# Substitutions in a nanobody directed at a sugar transporter permease

A small threonine, set among long glutamate and lysine side chains, marked the site on the target, a sugar ABC transporter permease from Cyanobacteriota. The site spanned several β-strands and their neighbouring loops.

Target sequence: MFTASTVRLTIALVDSELDDEEKDQAVRQLLTEFQELDEVERAERVLDPAPPEGNKALGGFLVNLLLLEVNQANIKRLFGFVGDRLSGKPIELEVEANGKKLKVKASSQEELAAAIKAAQEFVAV

Starting nanobody: QVQLQESGGGLVQAGGSLRLSCAASERISSFIGVGWYRQAPGKEREFVATILPLDRTKYADSVKGRFTISRDNAKNTVYLQMNSLKPEDTAVYYCAAQAYAGRPDPDYWGQGTQVTVSS

This is the structural model for those sequences.
């Protein structure tokens, strides 16, 4: 019996050359782009329970994190978008599906392609 | 119905150590964050420590370097190791879990466990 399920994808921008305001800007833009995709059921940010002094001006969110919920049927297309959009950017990905979790890192185009492939195989039945 | 149950509280002398446990009725990985808050008599409840996505941790400044949060997914348990305890650490400690993003406070709370640090 096959049941449609939601995959949770966490994306973290980990570029040490970006300050908190720059990371916030990048995550805000990504949030808007993901919210416009039919593949994404929900895209949200996570509030910071103890924000640094300046992050109150940034809405109190964890400035580098983005949470996505995606129907499993759409996840392969979403990984394609992530691979294209975030190519070459230092990121961490966490994929949760079926009670299991995969965490991968990527800081180059080649590492991102490998991370996306691993994530696709992880969510495949 | 999510349930969080704390244990490990008690009386300890200043400079001592204590380890709190929080057992969850759901998988810890299904929450966005699981962590600890505390409330001393006559004060507002304050954030202590949490585990966030990608296994990141965050601590209140008042406990950094003395407290360590960790988890054991097989046991569905989050721990707070409290070292170098001070009388000002005396409080009821609550385990709390955030299940939904975008909300200002955790969605689920335990009953609390008392920690008393004597001088």
């Amino acid at each position: 019996m096959f049941t449609a399920s939601t995959v949770r994808l966490t994306i973290a921008l980990v570029d040490s050359e970006l300050d908190d305001e720059e990371k916030d800007q990048a995550v805000r833009q990504l949030l808007t782009e993901f919210q416009e995709l039919d593949e994404v059921e929900r895209a949200e940010r996570v509030l910071d329970p103890a924000p640094p002094e300046g992050n109150k001006a940034l809405g109190g969110f964890l400035v580098n994190l983005l949470l996505l919920e995606v129907n499993q049927a759409n996840i392969k297309r979403l990984f394609g978008f992530v691979g294209d959009r975030l190519s070459g950017k230092p990121i961490e990905l966490e994929v949760e599906a079926n009670g299991k979790k995969l965490k991968v890192k990527a800081s180059s185009q080649e590492e991102l392609a490998a991370a996306i492939k691993a994530a696709q195989e992880f969510v495949a039945v | 119905q999510v349930q969080l149950q704390e244990s490990g509280g008690g009386l300890v002398q200043a400079g001592g150590s204590l380890r709190l446990s929080c057992a969850a009725s759901e998988r810890i990985s299904s929450f966005i964050g699981v962590g600890w808050y505390r409330q001393a008599p006559g004060k507002e409840r304050e954030f202590v420590a949490t585990i966030l996505p990608l296994d990141r941790t965050k601590y209140a400044d008042s406990v950094k370097g003395r407290f360590t949060i960790s988890r054991d997914n097989a046991k569905n348990t989050v721990y707070l190791q409290m070292n170098s305890l001070k009388p000002e650490d005396t409080a009821v400690y609550y385990c709390a879990a955030q299940a939904y993003a975008g909300r200002p406070d955790p969605d689920y709370w335990g009953q609390g466990t008392q920690v008393t640090v004597s001088s």

All structures were computed, and each substitution's effect was inferred from the predicted interface rather than measured. Each mutant was made from the best design so far, called the template. Residues are numbered sequentially along each chain, without an antibody numbering scheme.

1. Ser29Phe replaced a CDR1 serine that only grazed target Arg8, Glu96 and Lys101. Once it was introduced, the nanobody was predicted to bind far more tightly, and the mutant became the template. Phe29 lay against target Glu96, Gly99 and Lys101 and made backbone hydrogen bonds to Arg8 and Lys101, while binder Ser30 gained a hydrogen bond to target Glu96. The ring probably covered surface that serine was too small to reach.

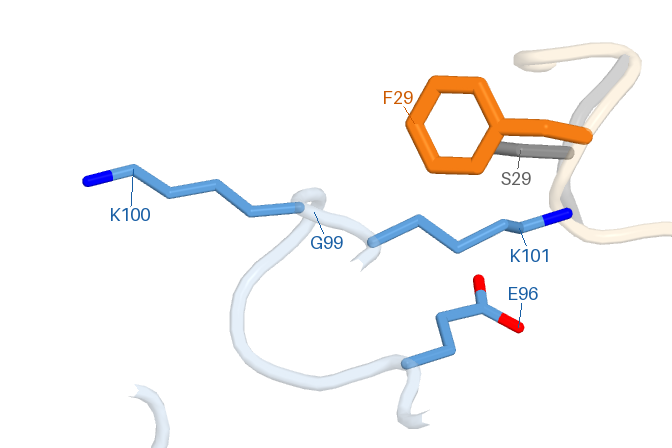
Ser29Phe, with the old side chain in gray, the new one in orange, and target Glu96, Gly99, Lys100 and Lys101 in blue. Each close-up shows one of several predicted models, with close polar atoms joined by dashes; the discussion ignores those that don't recur across predictions.

2. Arg27Leu + Gln98Met + Ala101Lys + Gly102Lys altered CDR1 and CDR3. Arg27 had hydrogen-bonded to the backbone of target Gly99, and Ala101 had rested on target Glu44. Gln98 had brushed target Val46, and Gly102 target Glu44 and Arg45. The model suggested that these substitutions left affinity far lower than before. No reliable binding pose emerged, and no single substitution could be blamed.

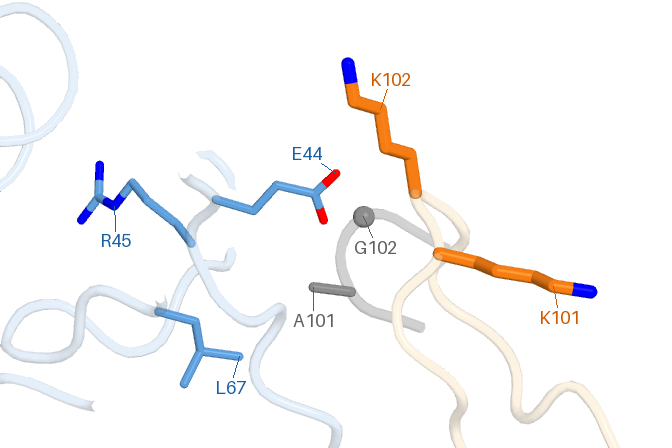
Gly102Lys and Ala101Lys with target Glu44, Arg45 and Leu67.

3. Leu54Glu + Lys58Ala + Tyr59Arg + Pro104Ile fell mostly in CDR2. Leu54 had nestled among target Thr10, Ala12, Glu92, Glu94 and Lys103, its backbone bonded to Glu94. Lys58 had formed a salt bridge with target Asp48 and a hydrogen bond to the Ala50 backbone. Tyr59 and Pro104 had skimmed target Ala50 and Leu47, respectively. The mutant was predicted to perform far worse than the template and could not be placed with confidence. A carboxylate between target glutamates and the loss of the salt bridge were both plausible causes.

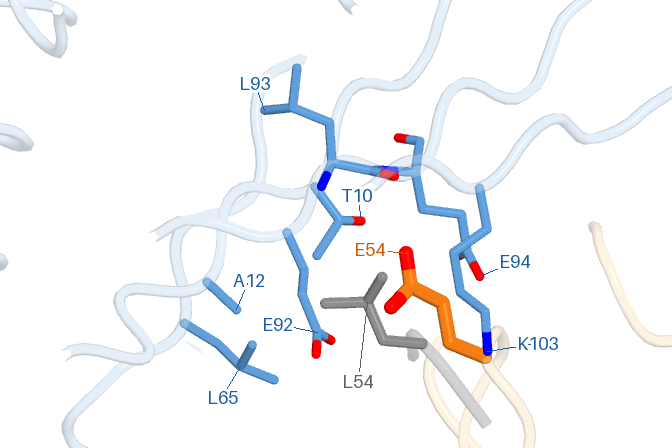
Leu54Glu, superimposed on the template's pose, with target Thr10, Ala12, Glu92, Glu94 and Lys103.

4. Phe29Arg + Ser30Glu + Leu54Tyr + Arg56Lys changed the residues facing the target's strands. Besides the packing of Phe29 and Leu54, this involved Ser30's hydrogen bonds to target Arg8 and Glu96 and Arg56's salt bridge with target Glu92. Computed affinity decreased sharply relative to the template, and no convincing complex was found. Binder Glu30 may have repelled target Glu96, although its effect was not isolated.

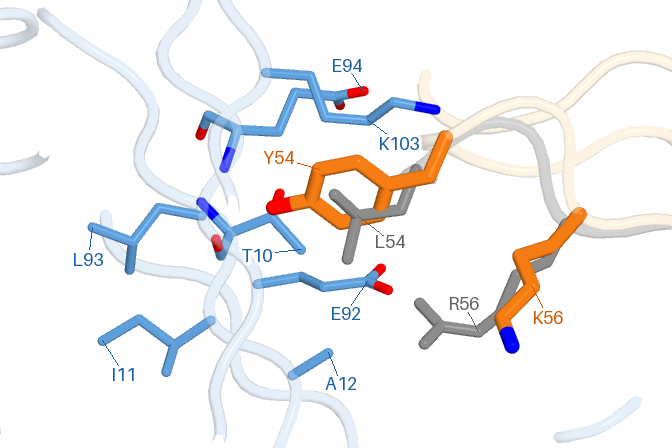
Leu54Tyr and Arg56Lys, superimposed on the template's pose, with target Thr10, Ala12, Glu92 and Glu94.

5. Leu54Tyr alone replaced the CDR2 leucine lying over target Thr10 and Ala12. With tyrosine there, the nanobody was predicted to become a far weaker binder, with no dependable pose. The hollow apparently suited a branched aliphatic side chain but not a long, rigid phenol. This substitution could have sufficed to explain the previous result.

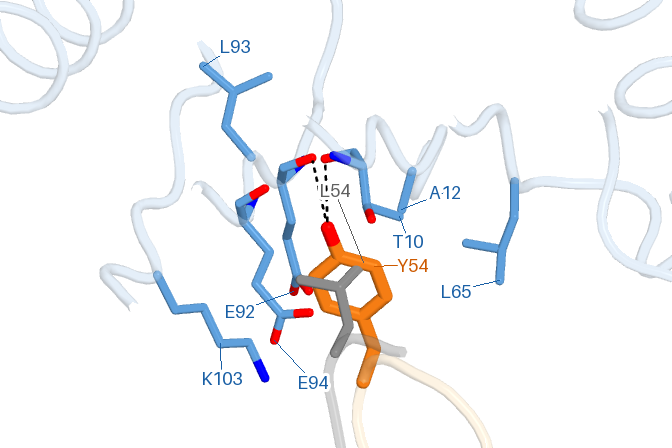
Leu54Tyr with target Thr10, Ala12, Glu92, Glu94 and Lys103.

6. Gly102Arg added a long cationic side chain where CDR3 had scarcely met target Glu44 and Arg45. The model suggested that it left affinity lower than before. Arg102 lay against target Glu44 without forming a salt bridge. Binder Ala101 gained contact with target Val46, while binder Phe29 lost its backbone bond to target Lys101. The new charge may have been partly shielded from water without finding a partner.

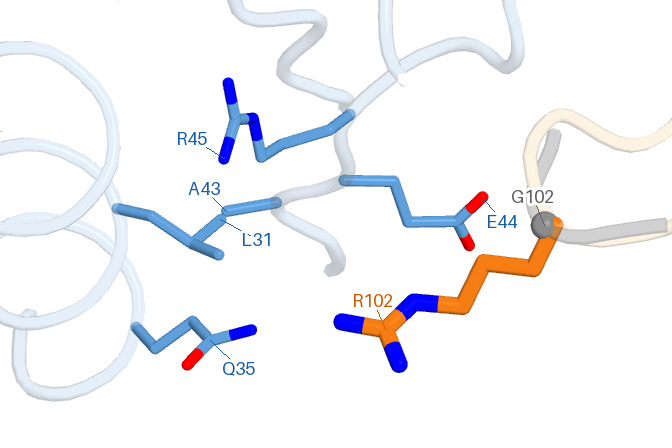
Gly102Arg with target Ala43, Glu44 and Arg45.

7. Thr50Leu enlarged a CDR2 residue in marginal contact with target Pro49. In the prediction, this mutant performed far worse than the template, and its placement was uncertain. So slight a contact did not explain the loss; leucine may have disturbed the nanobody's own loop packing.

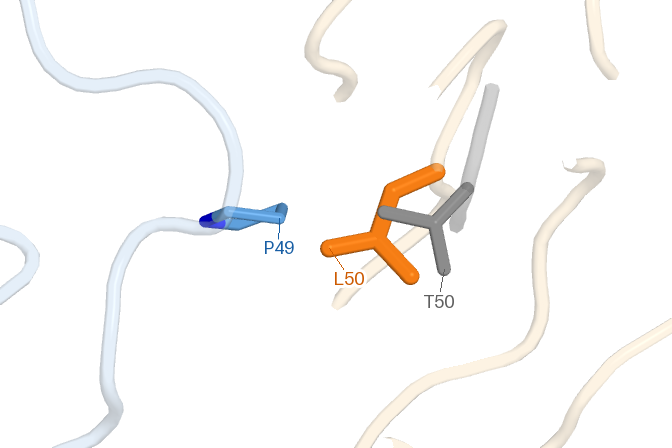
Thr50Leu with target Pro49.

8. Pro53Leu + Gln98Arg + Gly102Leu + Pro104Ala replaced a CDR2 proline resting on target Thr10 and CDR3 residues that lightly touched the target stretch from Glu44 to Leu47. Predicted affinity increased, and this mutant became the template. Leu53 reached target Leu67 as well as Thr10. Arg98 hydrogen-bonded to the backbone of target Leu47, Ala104 packed against that same leucine, and Leu102 met target Glu44. Binder Ala101 gained contact with target Val46 and a backbone-to-backbone bond with target Leu47, while binder Ile32 drew away from target Val46 and Leu67. Closer pairing of CDR3 with the target loop and added nonpolar contact may both have helped, but their shares could not be separated.

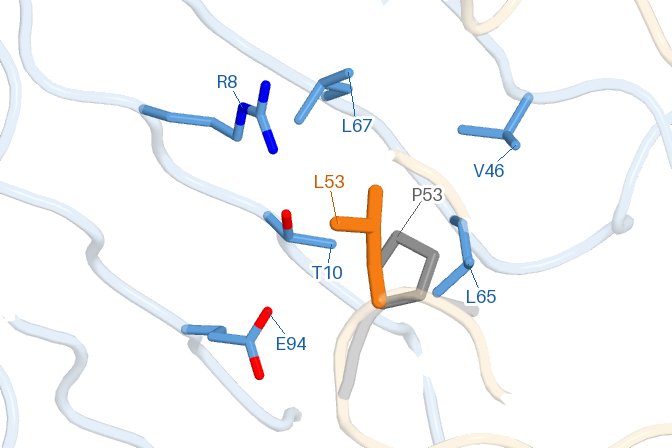
Pro53Leu with target Thr10, Val46, Leu65 and Leu67.

9. Ala104Phe replaced the CDR3 alanine lying against target Leu47. Once it was introduced, the nanobody became a weaker binder in the model. The ring touched both Leu47 and Pro49 of the target, so the contacts did not explain the decline. Its bulk may have strained CDR3.

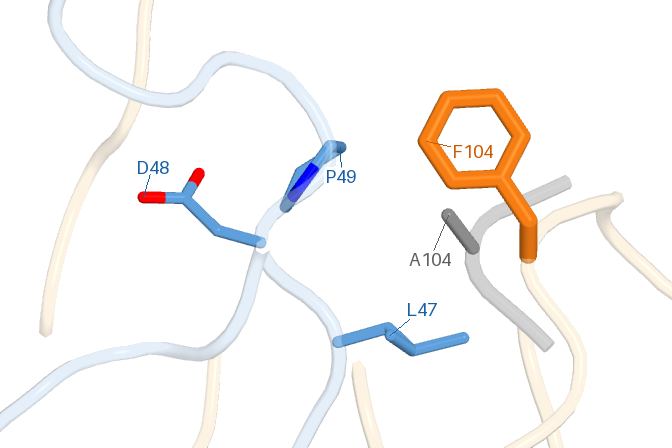
Ala104Phe with target Leu47, Asp48 and Pro49.

10. Phe29Ile exchanged the CDR1 ring that now covered target Glu96, Gly99, Lys100 and Lys101. The model suggested that affinity stayed about where it was, and the template kept Phe29. Ile29 retained this packing except at target Glu96 and made a backbone bond to target Arg8, while binder Ser30 lost its bond to Glu96. Nonpolar bulk therefore seemed to matter more here than aromaticity.

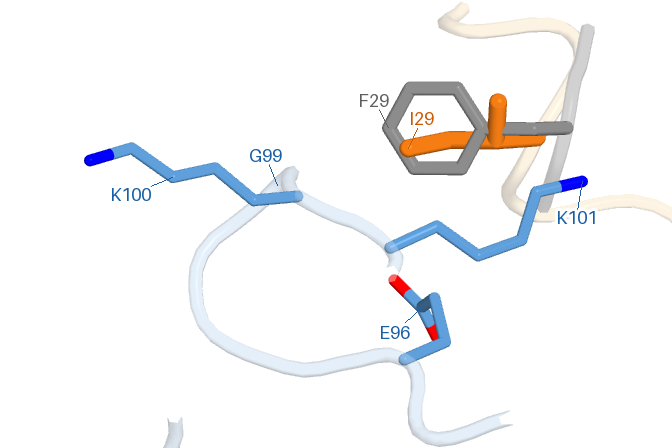
Phe29Ile with target Glu96, Gly99, Lys100 and Lys101.

11. Arg27Asn + Phe29Tyr + Leu53Phe + Asp55Asn altered CDR1 and CDR2. Arg27 had grazed target Gly99, which Phe29 also covered, and Leu53 had spanned target Thr10 and Leu67. Asp55 had paired with target Lys103 while lying near the like-charged Glu94. The mutant was expected to perform far worse than the template and had no trustworthy pose. Crowding by Phe53 or the lost salt bridge might have contributed.

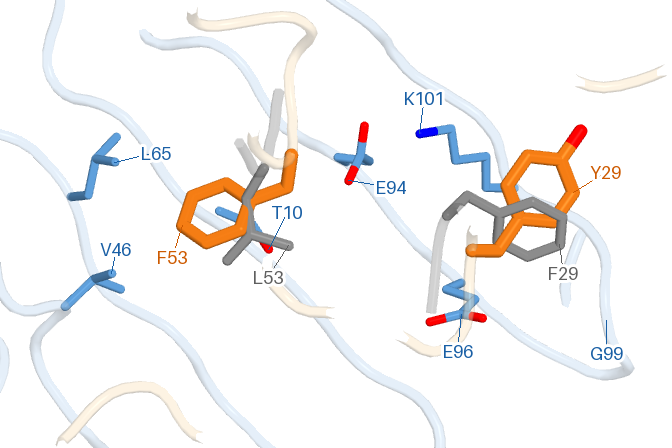
Phe29Tyr and Leu53Phe with target Thr10, Val46, Glu96, Gly99 and Lys101.

12. Ile32Tyr replaced a CDR1 residue by now only just touching target Val46 and Leu67. Modelled affinity decreased steeply relative to the template, and no credible docking emerged. Tyrosine probably needed more room than the space beside these nonpolar residues allowed.

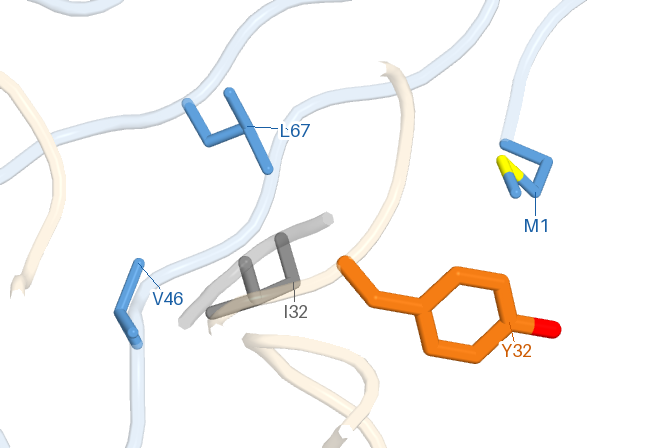
Ile32Tyr, superimposed on the template's pose, with target Met1, Val46 and Leu67.

13. Phe29Asp + Ser30Arg + Leu53Phe + Leu102Ile affected every CDR. Phe29 and Ser30 had engaged target Glu96 and its surroundings, Leu53 target Thr10 and Leu67, and Leu102 target Glu44. With these substitutions, the nanobody was predicted to bind far more weakly. Binder Arg30 and Arg27 formed salt bridges with target Glu96, Phe53 additionally reached target Arg8, and Ile102 stayed on target Glu44, which binder Ala101 left. Asp29, however, packed only against target Lys101. The new ion pairs apparently could not repay the nonpolar cover lost at position 29, though the other changes may have shared the blame.

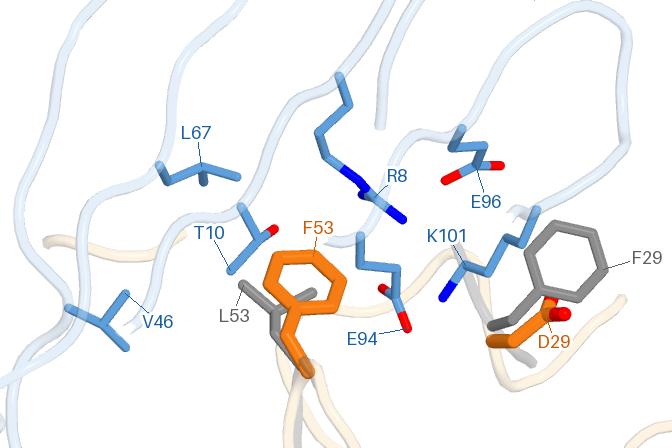
Leu53Phe and Phe29Asp with target Arg8, Thr10, Leu67, Glu96 and Lys101.

14. Phe29Tyr + Ser30Asp + Leu54Val + Arg98Ser changed the same CDR1 pair, the leucine over target Ala12 and the arginine bonded to target Leu47. The model suggested that affinity ended far lower than before, and it settled on no clear pose. Valine may have underfilled the hollow, and Asp30 may have repelled target Glu96, but neither was tested alone.

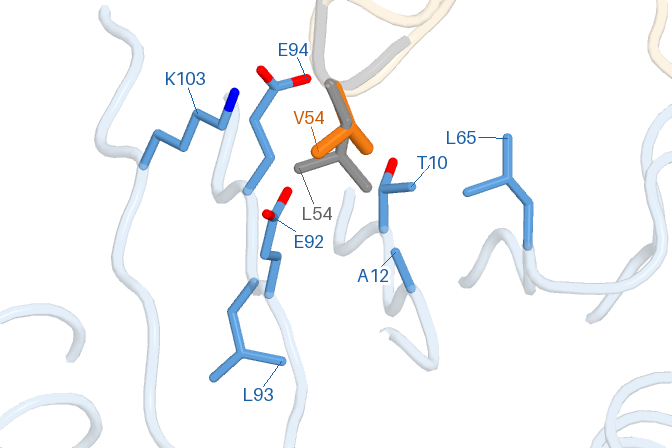
Leu54Val with target Thr10, Ala12, Glu92, Glu94 and Lys103.

15. Arg56Ile replaced the CDR2 arginine that formed a salt bridge with target Glu92. The mutant was predicted to perform better than the template and was kept. Ile56 gave up the ion pair and lay against target Leu65. Exposed salt bridges often contribute little because water competes for both charges, so covering a leucine was probably worth more.

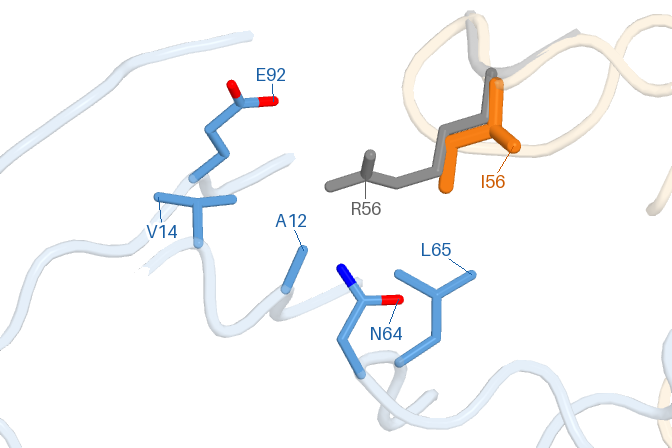
Arg56Ile with target Ala12, Val14, Leu65 and Glu92.

The best design carried Ser29Phe + Pro53Leu + Arg56Ile + Gln98Arg + Gly102Leu + Pro104Ala. Its interface was modelled with confidence, and it was predicted to bind far better than the starting nanobody.

Final sequence: QVQLQESGGGLVQAGGSLRLSCAASERIFSFIGVGWYRQAPGKEREFVATILLLDITKYADSVKGRFTISRDNAKNTVYLQMNSLKPEDTAVYYCAARAYALRADPDYWGQGTQVTVSS

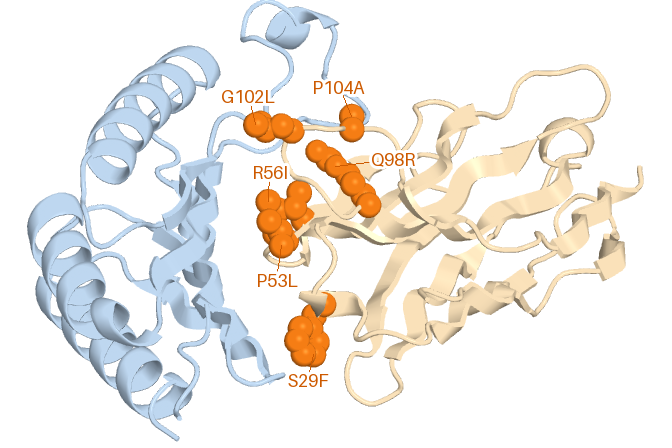
The final complex, with the target in pale blue, the nanobody in pale orange and the side chains that differ from the start as orange spheres.

Overall, the predictions favored nonpolar side chains and backbone hydrogen bonds against this highly charged site. In CDR1, they favored phenylalanine or isoleucine at position 29, beside a hydrogen-bonding Ser30. In CDR2, they favored Leu54 over target Thr10 and Ala12, flanked by aliphatic residues at 53 and 56 reaching target Leu67 and Leu65, with Lys58 still paired with target Asp48. In CDR3, Arg98, Ala101, Leu102 and Ala104 were favored as a group along target Glu44 to Leu47. The substitutions to avoid were tyrosine at binder positions 32 or 54, leucine at 50, arginine at 102 and phenylalanine at 104. Acidic residues at 29, 30 or 54 also looked unfavorable, although they were tried only alongside other changes.